# A helical minibinder against methicillin resistance protein

The target is methicillin resistance protein from a Bacillota bacterium, possibly a single domain of it, and the binder has 90 residues.

Target sequence: MQSSLGAQELELIRLISDSQTPLSAREIVKLFGESHGLARTTVLTMLERLRKKGFLVRTEMEGIYHYASHVPKGEFLQGIVRNFVEKTLEGSLSPFMAYLTQEAKISDSDLAELKQLIADLEQQHSERKDK

Starting design: DEIDKVIDAVEYNMLRLGDAAKKGGDEGEGEIESIIRKIISKLSYHLSPDKLREARRILRSLVSSLRKYSPKRAFRIFIANLRPILRLLQ

Modelled complex:
């Protein structure tokens, strides 16, 4: 996964990922660009940059190009979290852990995922010590 | 609207032109000439002869620039040449 994304690029990918159909540049200007004050050429620049980074696919439909998400939504969300941890939290997990224990409402499925994550990390750390 | 459809078609064909310019060879050259003719055809209904000459000059400059510079600069070059084309339609 190409890892470096700006905030507007992340919002754009989310909008395209949420669409049930591929979107033309004009549709994206209408749905995204106008609300963000972006010129048509700026939106096209973002779309082509994201396509070249591997986040979008471009297909020809009815004589023009349309864009759709290339990345599964889960991988996209993981990229957002990584960027937040690295850039905002400066690599510290302590604020995130405090949020999880004190403020977050964790579903049963989220809790199961966390348990599995802990098990995987424990195995990972045991493997490092054995090396 | 009709002008919006022309803009869409021009953008589509200019993106195709950029891709063709990066291919090179005899296949790429034939495709480039075909795409330029398509763009000019789409513009001819809306532009004066003087503006059509300017559009053709811009398109050939785009192709030349894309061949000269690295792929990292390619999209900036594309946008720099797309804007003047769209302005001719205003």
């Amino acid at each position: 996964m190409q890892s470096s994304l700006g905030a507007q690029e992340l919002e754009l990918i989310r909008l395209i990922s949420d669409s049930q159909t591929p979107l033309s540049a004009r549709e994206i200007v209408k749905l995204f660009g106008e609300s963000h004050g972006l010129a048509r050429t700026t939106v096209l620049t973002m779309l082509e940059r994201l396509r070249k980074k591997g986040f979008l696919v471009r297909t020809e439909m009815e004589g023009i190009y349309h864009y759709a998400s290339h990345v599964p939504k889960g991988e996209f969300l993981q990229g957002i979290v990584r960027n937040f941890v690295e850039k905002t939290l400066e690599g510290s997990l302590s604020p995130f852990m405090a949020y999880l224990t004190q403020e977050a409402k964790i579903s049963d499925s989220d809790l199961a995922e966390l348990k599995q994550l802990i098990a995987d990390l424990e195995q990972q750390h045991s493997e490092r010590k054995d090396k | 609207d009709e002008i919006d459809k022309v803009i869409d078609a021009v953008e589509y064909n200019m993106l195709r032109l950029g891709d063709a310019a990066k291919k090179g060879g005899d296949e790429g050259e034939g495709e480039i000439e075909s795409i330029i003719r398509k763009i000019i055809s789409k513009l001819s209904y809306h532009l004066s002869p003087d503006k059509l000459r300017e559009a053709r000059r811009i398109l050939r400059s785009l192709v030349s620039s894309l061949r000269k510079y690295s792929p990292k600069r390619a999209f900036r070059i594309f946008i720099a040449n797309l804007r003047p084309i769209l302005r001719l339609l205003q």

The binder sits on the target through helices 1 and 4. On helix 1, D4, I7, D8 and E11 meet the target's R26 and R40. Y12 lies against the target's E60, G63, I64 and Y65, L15 and R16 also touch Y65, and D19 pairs with the target's R58. On helix 4, F75, F78, I79 and R83 face the target helix bearing T41, L44, T45 and E48.

Every structure and outcome here is computed, and none comes from a binding measurement. Mutations always refer to the binder, and each trial is compared with the working design, the best one up to that point.

## The two contact helices

Trial 1 makes D4Y and Y12H on helix 1, and the modelled interaction gets weaker. D4 had rested on the target's R26, while Y12 had covered E60 and G63 through Y65, hydrogen bonding to E60. The variant has no reliable pose. Losing an acid beside arginine and shrinking the ring at 12 are both plausible costs.

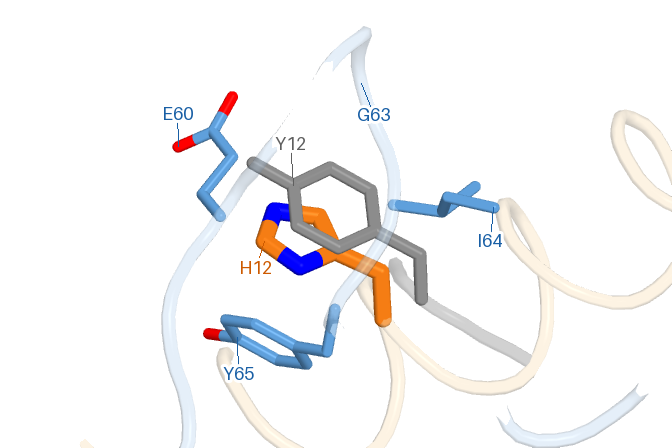
Y12H, overlaid on the earlier pose by target E60, G63, I64 and Y65, with the old side chain gray, the new one orange and the target blue. Only one of the repeated predictions is pictured each time, with dashes for its possible hydrogen bonds; the text follows the consensus of the predictions, so the two can differ.

With F75H, F78W and I79Y in trial 2, the design ranks lower. These helix 4 positions had packed on the target's T45 and E48, L44, and T41 respectively. No clear placement emerges, perhaps because a more polar ring at 75 and bulkier ones at 78 and 79 fit that helix poorly.

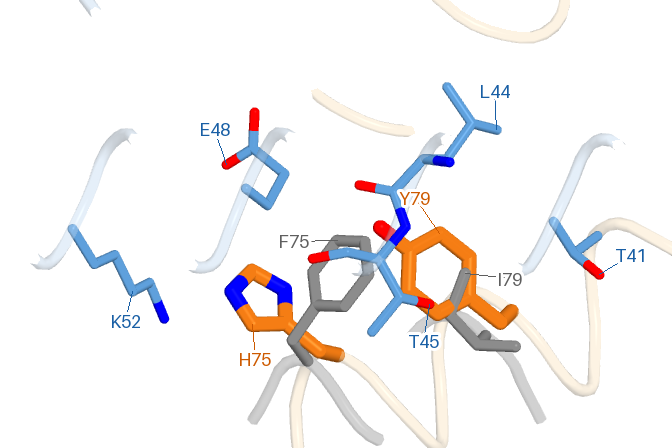
F75H and I79Y near target T41, L44, T45, E48 and K52.

Trial 3 combines I7Q, L15G and F75R, and it ranks lower. I7 had leaned on the target's R40, L15 on E48 and Y65, and F75 on T45 and E48. All three lose their hydrophobic side chains, and glycine may also loosen helix 1. The pose is too uncertain to show which matters.

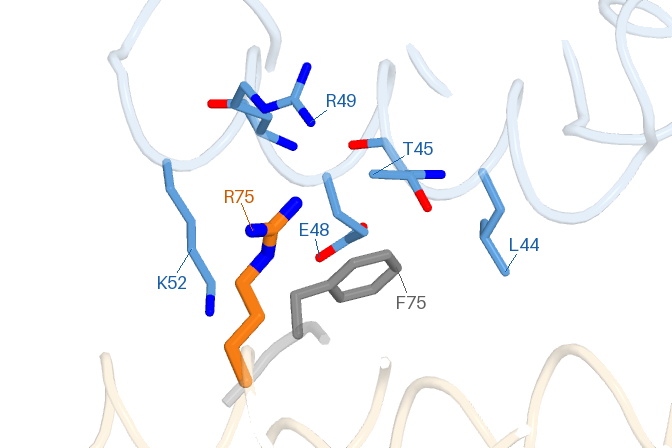
F75R, overlaid on the earlier pose near target L44, T45, E48, R49 and K52.

A9K, L15A and L82M, in trial 4, weaken the modelled interaction. A9 had only grazed the target's I64, and L82 its T41 and L44. Alanine probably cannot reach the target's E48 and Y65 as L15 did, though without a dependable pose this remains an inference.

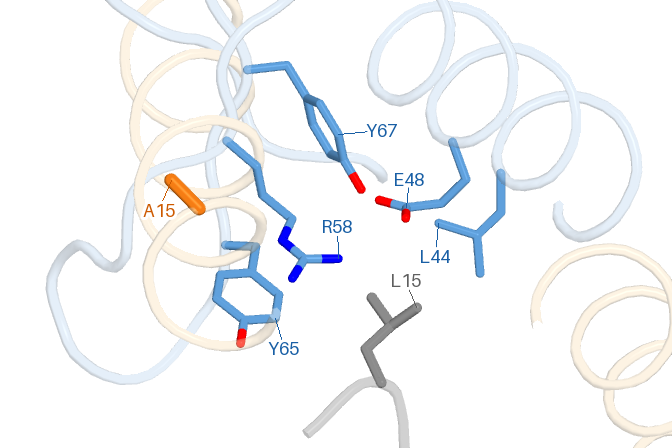
L15A, overlaid on the earlier pose near target L44, E48, R58, Y65 and Y67.

Trial 5 brings G18F, L66I and R83D, and the modelled interaction gets much stronger. Positions 18 and 66 have no steady target contact before or after. R83 had hydrogen bonded to the target's T41, which D83 only brushes. Elsewhere, L15 gains packing on the target's L44, and I7 loses it on R40.

These contacts do not explain so large a gain. Replacing glycine may steady helix 1, and removing an arginine may ease repulsion from the target's R40, but neither is tested alone. All three mutations enter the working design.

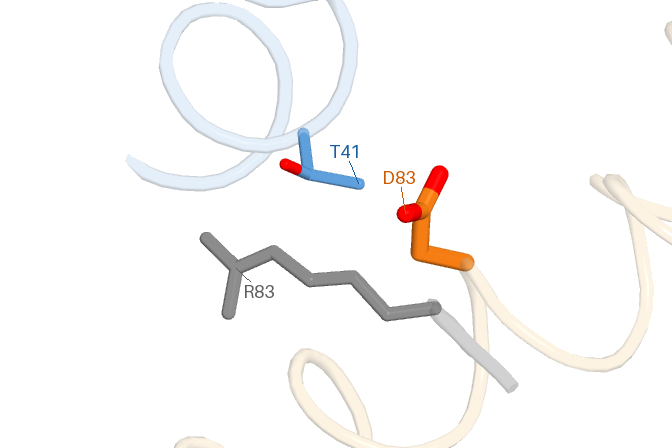
R83D beside target T41.

## Helix 1 and its neighbours on helix 4

In trial 6, A9L and Y12D rank far lower. A9 had been marginal to the target's I64, whereas Y12 had spanned E60, G63, I64 and Y65. The binder has no convincing pose. Aspartate removes the ring and would put negative charge near the target's E60, a likely penalty, though the larger L9 may contribute.

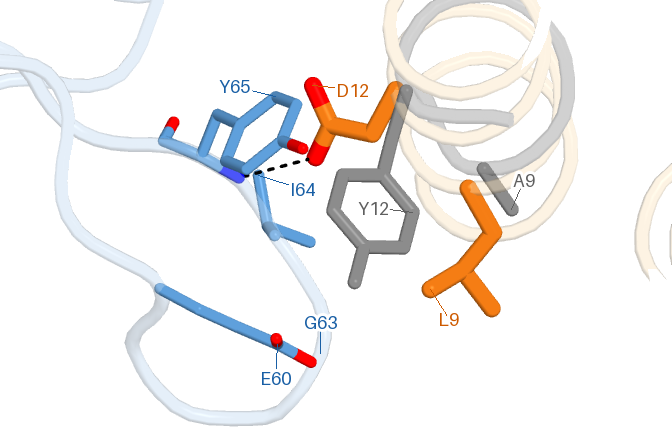
Y12D and A9L near target E60, G63, I64 and Y65.

K5D and L86Y, in trial 7, make the modelled interaction stronger. Neither position had a steady contact. Now D5 forms a salt bridge with the target's R26, as does D4, while Y86 on helix 4 lightly touches R40 and L15 loses its packing on L44. Trading lysine for an acid beside arginine plausibly improves the charge match, although the tyrosine may share the credit. Both mutations join the working design.

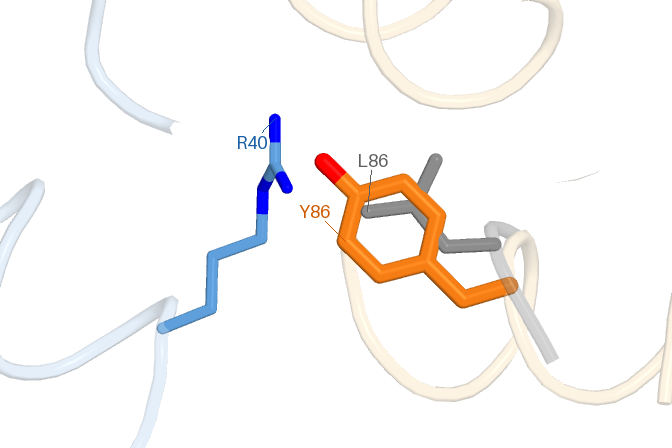
L86Y beside target R40.

Trial 8 makes D4E, Y12H and the loop mutation H46A, and the design ranks lower. E4 keeps the salt bridge to the target's R26 but not the packing. H12 retains tyrosine's neighbours and adds a hydrogen bond to the backbone of target G63, Y86 settles onto R40, and position 46 has no steady contact. The added contacts do not explain the drop; the smaller, more polar ring may simply cover its patch less well.

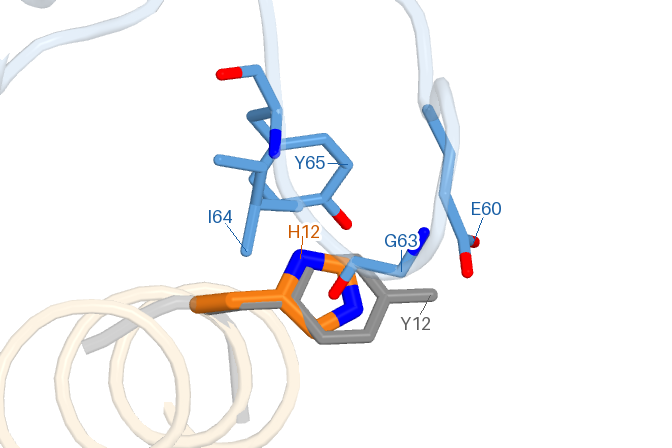
Y12H against target E60, G63, I64 and Y65.

The modelled interaction gets much weaker with D5L, D8Q and Y12E in trial 9. D5 had paired with the target's R26, D8 with both R26 and R40, and Y12 had lain against E60 through Y65. No reliable pose remains. Acids are removed beside arginines and one is added near a glutamate, so charge is probably mismatched at both sites.

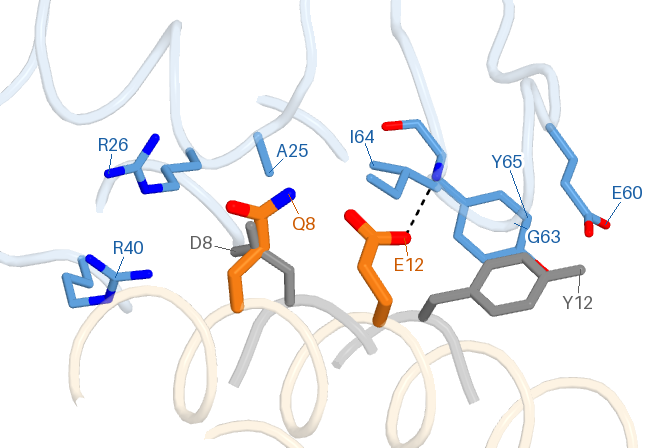
Y12E and D8Q near target A25, R26, R40, E60, G63, I64 and Y65.

Trial 10, with D8E, L15I and F75D, ranks far lower and yields no trustworthy placement. Glutamate lengthens the acid that linked the target's R26 and R40, and isoleucine reshapes the side chain packed on E48 and Y65. Aspartate replaces a ring lying on the target's T45 and E48, where it could meet repulsion.

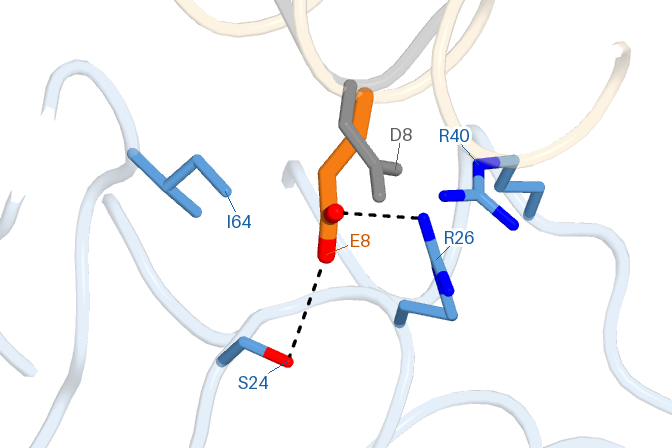
D8E near target S24, R26, R40 and I64.

Y12F and R67K leave the ranking about the same in trial 11. F12 packs on the target's E60, G63, I64 and Y65 just as tyrosine does, and binder position 67, on helix 3, has no steady contact either way. This suggests that the ring does the work at 12 and the hydroxyl is dispensable. The working design keeps Y12 and R67.

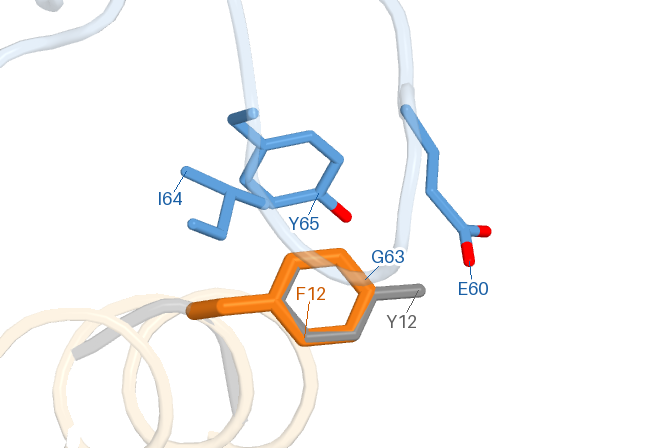
Y12F against target E60, G63, I64 and Y65.

Trial 12 introduces Y12V, L15H and L82Q, and the modelled interaction gets much weaker. Y12 and L15 had both packed on the target's Y65, and L82 on T41. With the pose unresolved, the likely reading is that valine is too small to replace a ring, or that the polar substitutes suit these packing sites poorly.

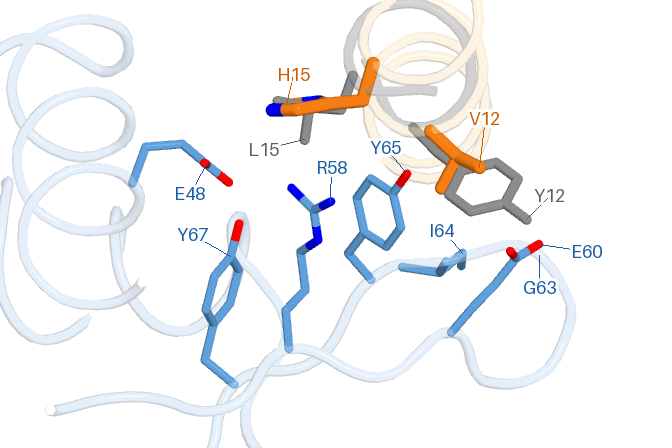
Y12V and L15H near target E48, R58, E60, G63, I64, Y65 and Y67.

## The target's arginines and the surrounding surface

In trial 13, D8E and L82F rank far lower. E8 still packs on the target's R26 and I64 and pairs with R26, but it loses the salt bridge to R40. F82 packs on the target's L44 instead of T41. D4 exchanges its packing and salt bridge with R26 for a backbone hydrogen bond, and E11 gains packing on R40. Aspartate's shorter reach may be what lets position 8 engage both arginines, though the larger F82 could also disturb the fit.

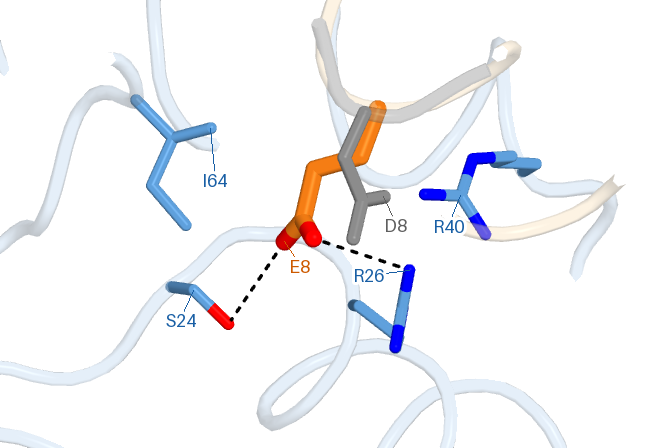
D8E near target S24, R26, R40 and I64.

Trial 14 pairs D4E with E54R, and the modelled interaction is essentially unchanged. E4 holds the salt bridge to the target's R26 without aspartate's packing, and position 54, on helix 3, makes no steady contact. Either acid seems acceptable at 4, which points toward Y12H or H46A as the cost in trial 8. Neither mutation is kept.

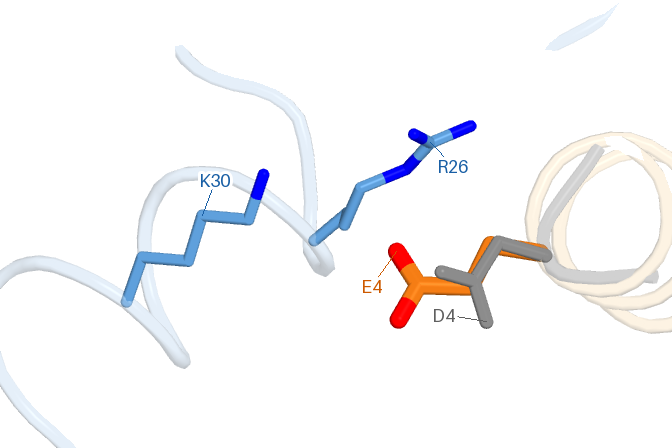
D4E near target R26 and K30.

I7Q, L15H and F75L rank far lower in trial 15. The original side chains had packed on the target's R40, on E48 and Y65, and on T45 and E48, respectively. The variant has no dependable pose. Two of these become polar and the third loses its ring, which probably erodes packing on both helices.

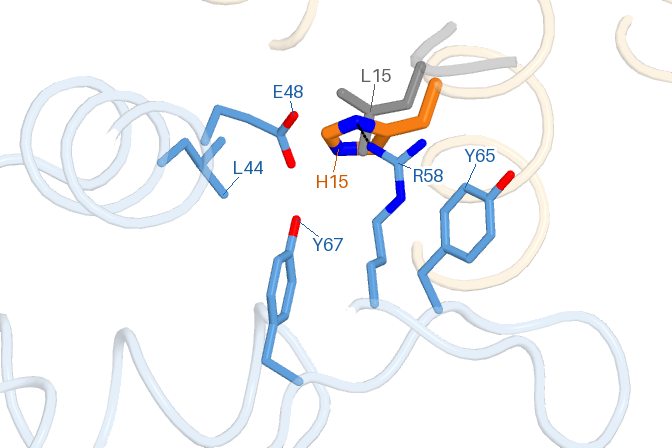
L15H near target L44, E48, R58, Y65 and Y67.

With D4I, D5W and R16Q, trial 16 gives a much weaker modelled interaction. Both salt bridges from positions 4 and 5 to the target's R26 disappear: I4 hardly reaches it, and W5 packs against it. Q16 still rests on the target's Y65, as arginine did. Hydrophobic contact appears a poor substitute for charge pairing here, although R16Q is not separately tested.

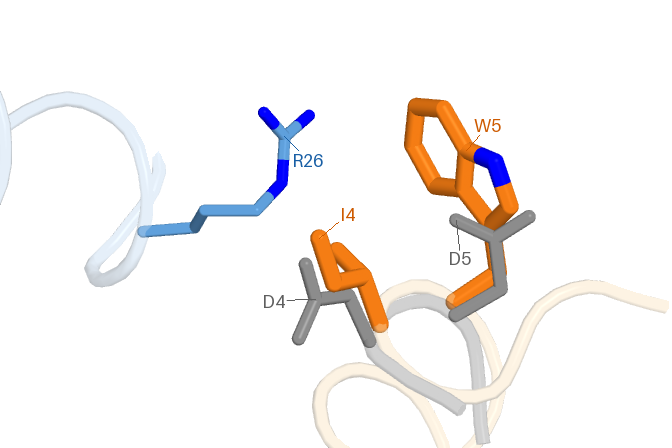
D4I and D5W beside target R26.

Trial 17 makes D5S and D83N, and the ranking barely moves. S5 has no steady contact, and D4 also loses its salt bridge to the target's R26. N83 skims the target's T41 as D83 did. These bridges therefore look dispensable, so the earlier gains may owe more to removing K5 and R83, or to the accompanying mutations, than to adding acids. Likewise, lost bridges alone may not explain trial 16. The working design stays as it is.

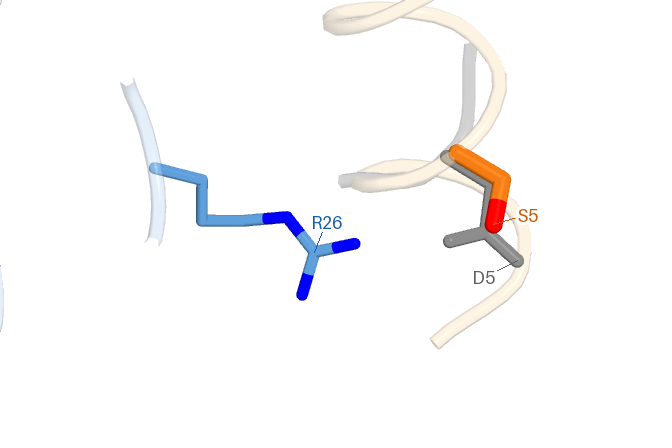
D5S beside target R26.

D4A, L15H and Y86R, in trial 18, make the modelled interaction much weaker. Alanine removes an acid paired with the target's R26, histidine replaces the leucine on E48 and Y65, and arginine brings positive charge to a position that had grazed R40. Each could hurt, and no clear pose survives to tell them apart.

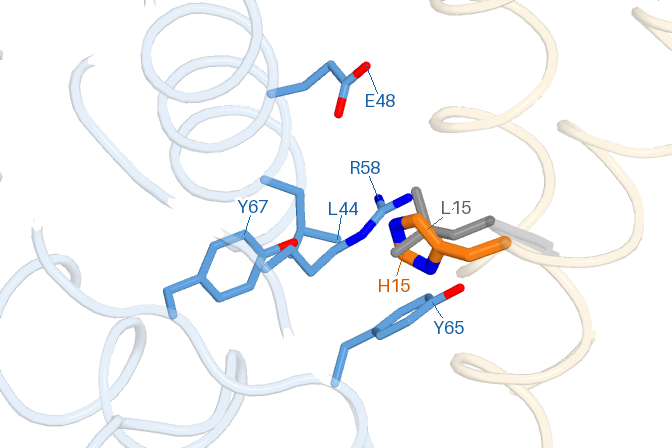
L15H near target L44, E48, R58, Y65 and Y67.

Trial 19 combines D1W and I79M, and it ranks lower. D1 had just reached the target's R26, while W1 has no steady contact, and D4 stops packing there. M79 extends from the target's L44 to T45. F75 gains packing on the target's K52, Y86 packs on R40, and D83 hydrogen bonds to T41. The broader contact does not account for the decline, which might reflect the lost terminal acid or methionine's flexibility.

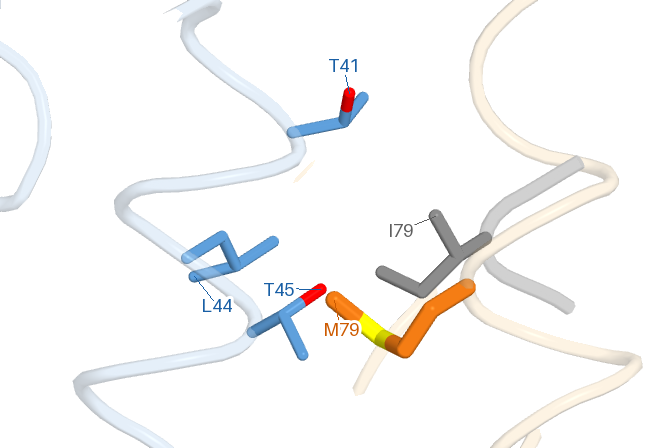
I79M against target T41, L44 and T45.

## The final complex

The best design overall comes from trial 7 and carries K5D, G18F, L66I, R83D and L86Y. It ranks far higher than the start, and its interface is predicted with confidence.

Final design: DEIDDVIDAVEYNMLRLFDAAKKGGDEGEGEIESIIRKIISKLSYHLSPDKLREARRILRSLVSSIRKYSPKRAFRIFIANLDPIYRLLQ

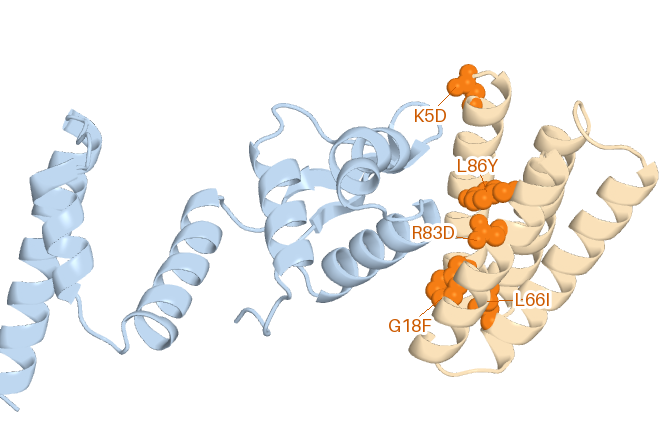
The final complex, with the target pale blue, the binder pale orange and side chains that differ from the start as orange spheres.

## What the target wants from a binder

The predictions favor acids on helix 1 facing the target's R26 and R40. Aspartate at 8 reaches both, E11 pairs with R40, and I7 packs against it. Position 4 accepts either acid, and position 5 tolerates serine. Further along, R16 rests on the target's Y65 and D19 pairs with R58.

For packing, they favor tyrosine or phenylalanine at 12 against the target's E60 and G63 through Y65, and leucine at 15 against E48 and Y65. On helix 4, they favor phenylalanine at 75 on the target's T45 and E48, isoleucine at 79 on L44, and leucine at 82 on T41. The best design also carries F18, I66 and Y86, with little or no target contact and unknown individual contributions.

The predictions disfavor positive charge near the target's arginines, bulky hydrophobic groups at 4 and 5, a longer acid at 8, and small or polar replacements at 12, 15 and 75. Because mutations always come in combinations, these preferences are inferred from patterns across trials.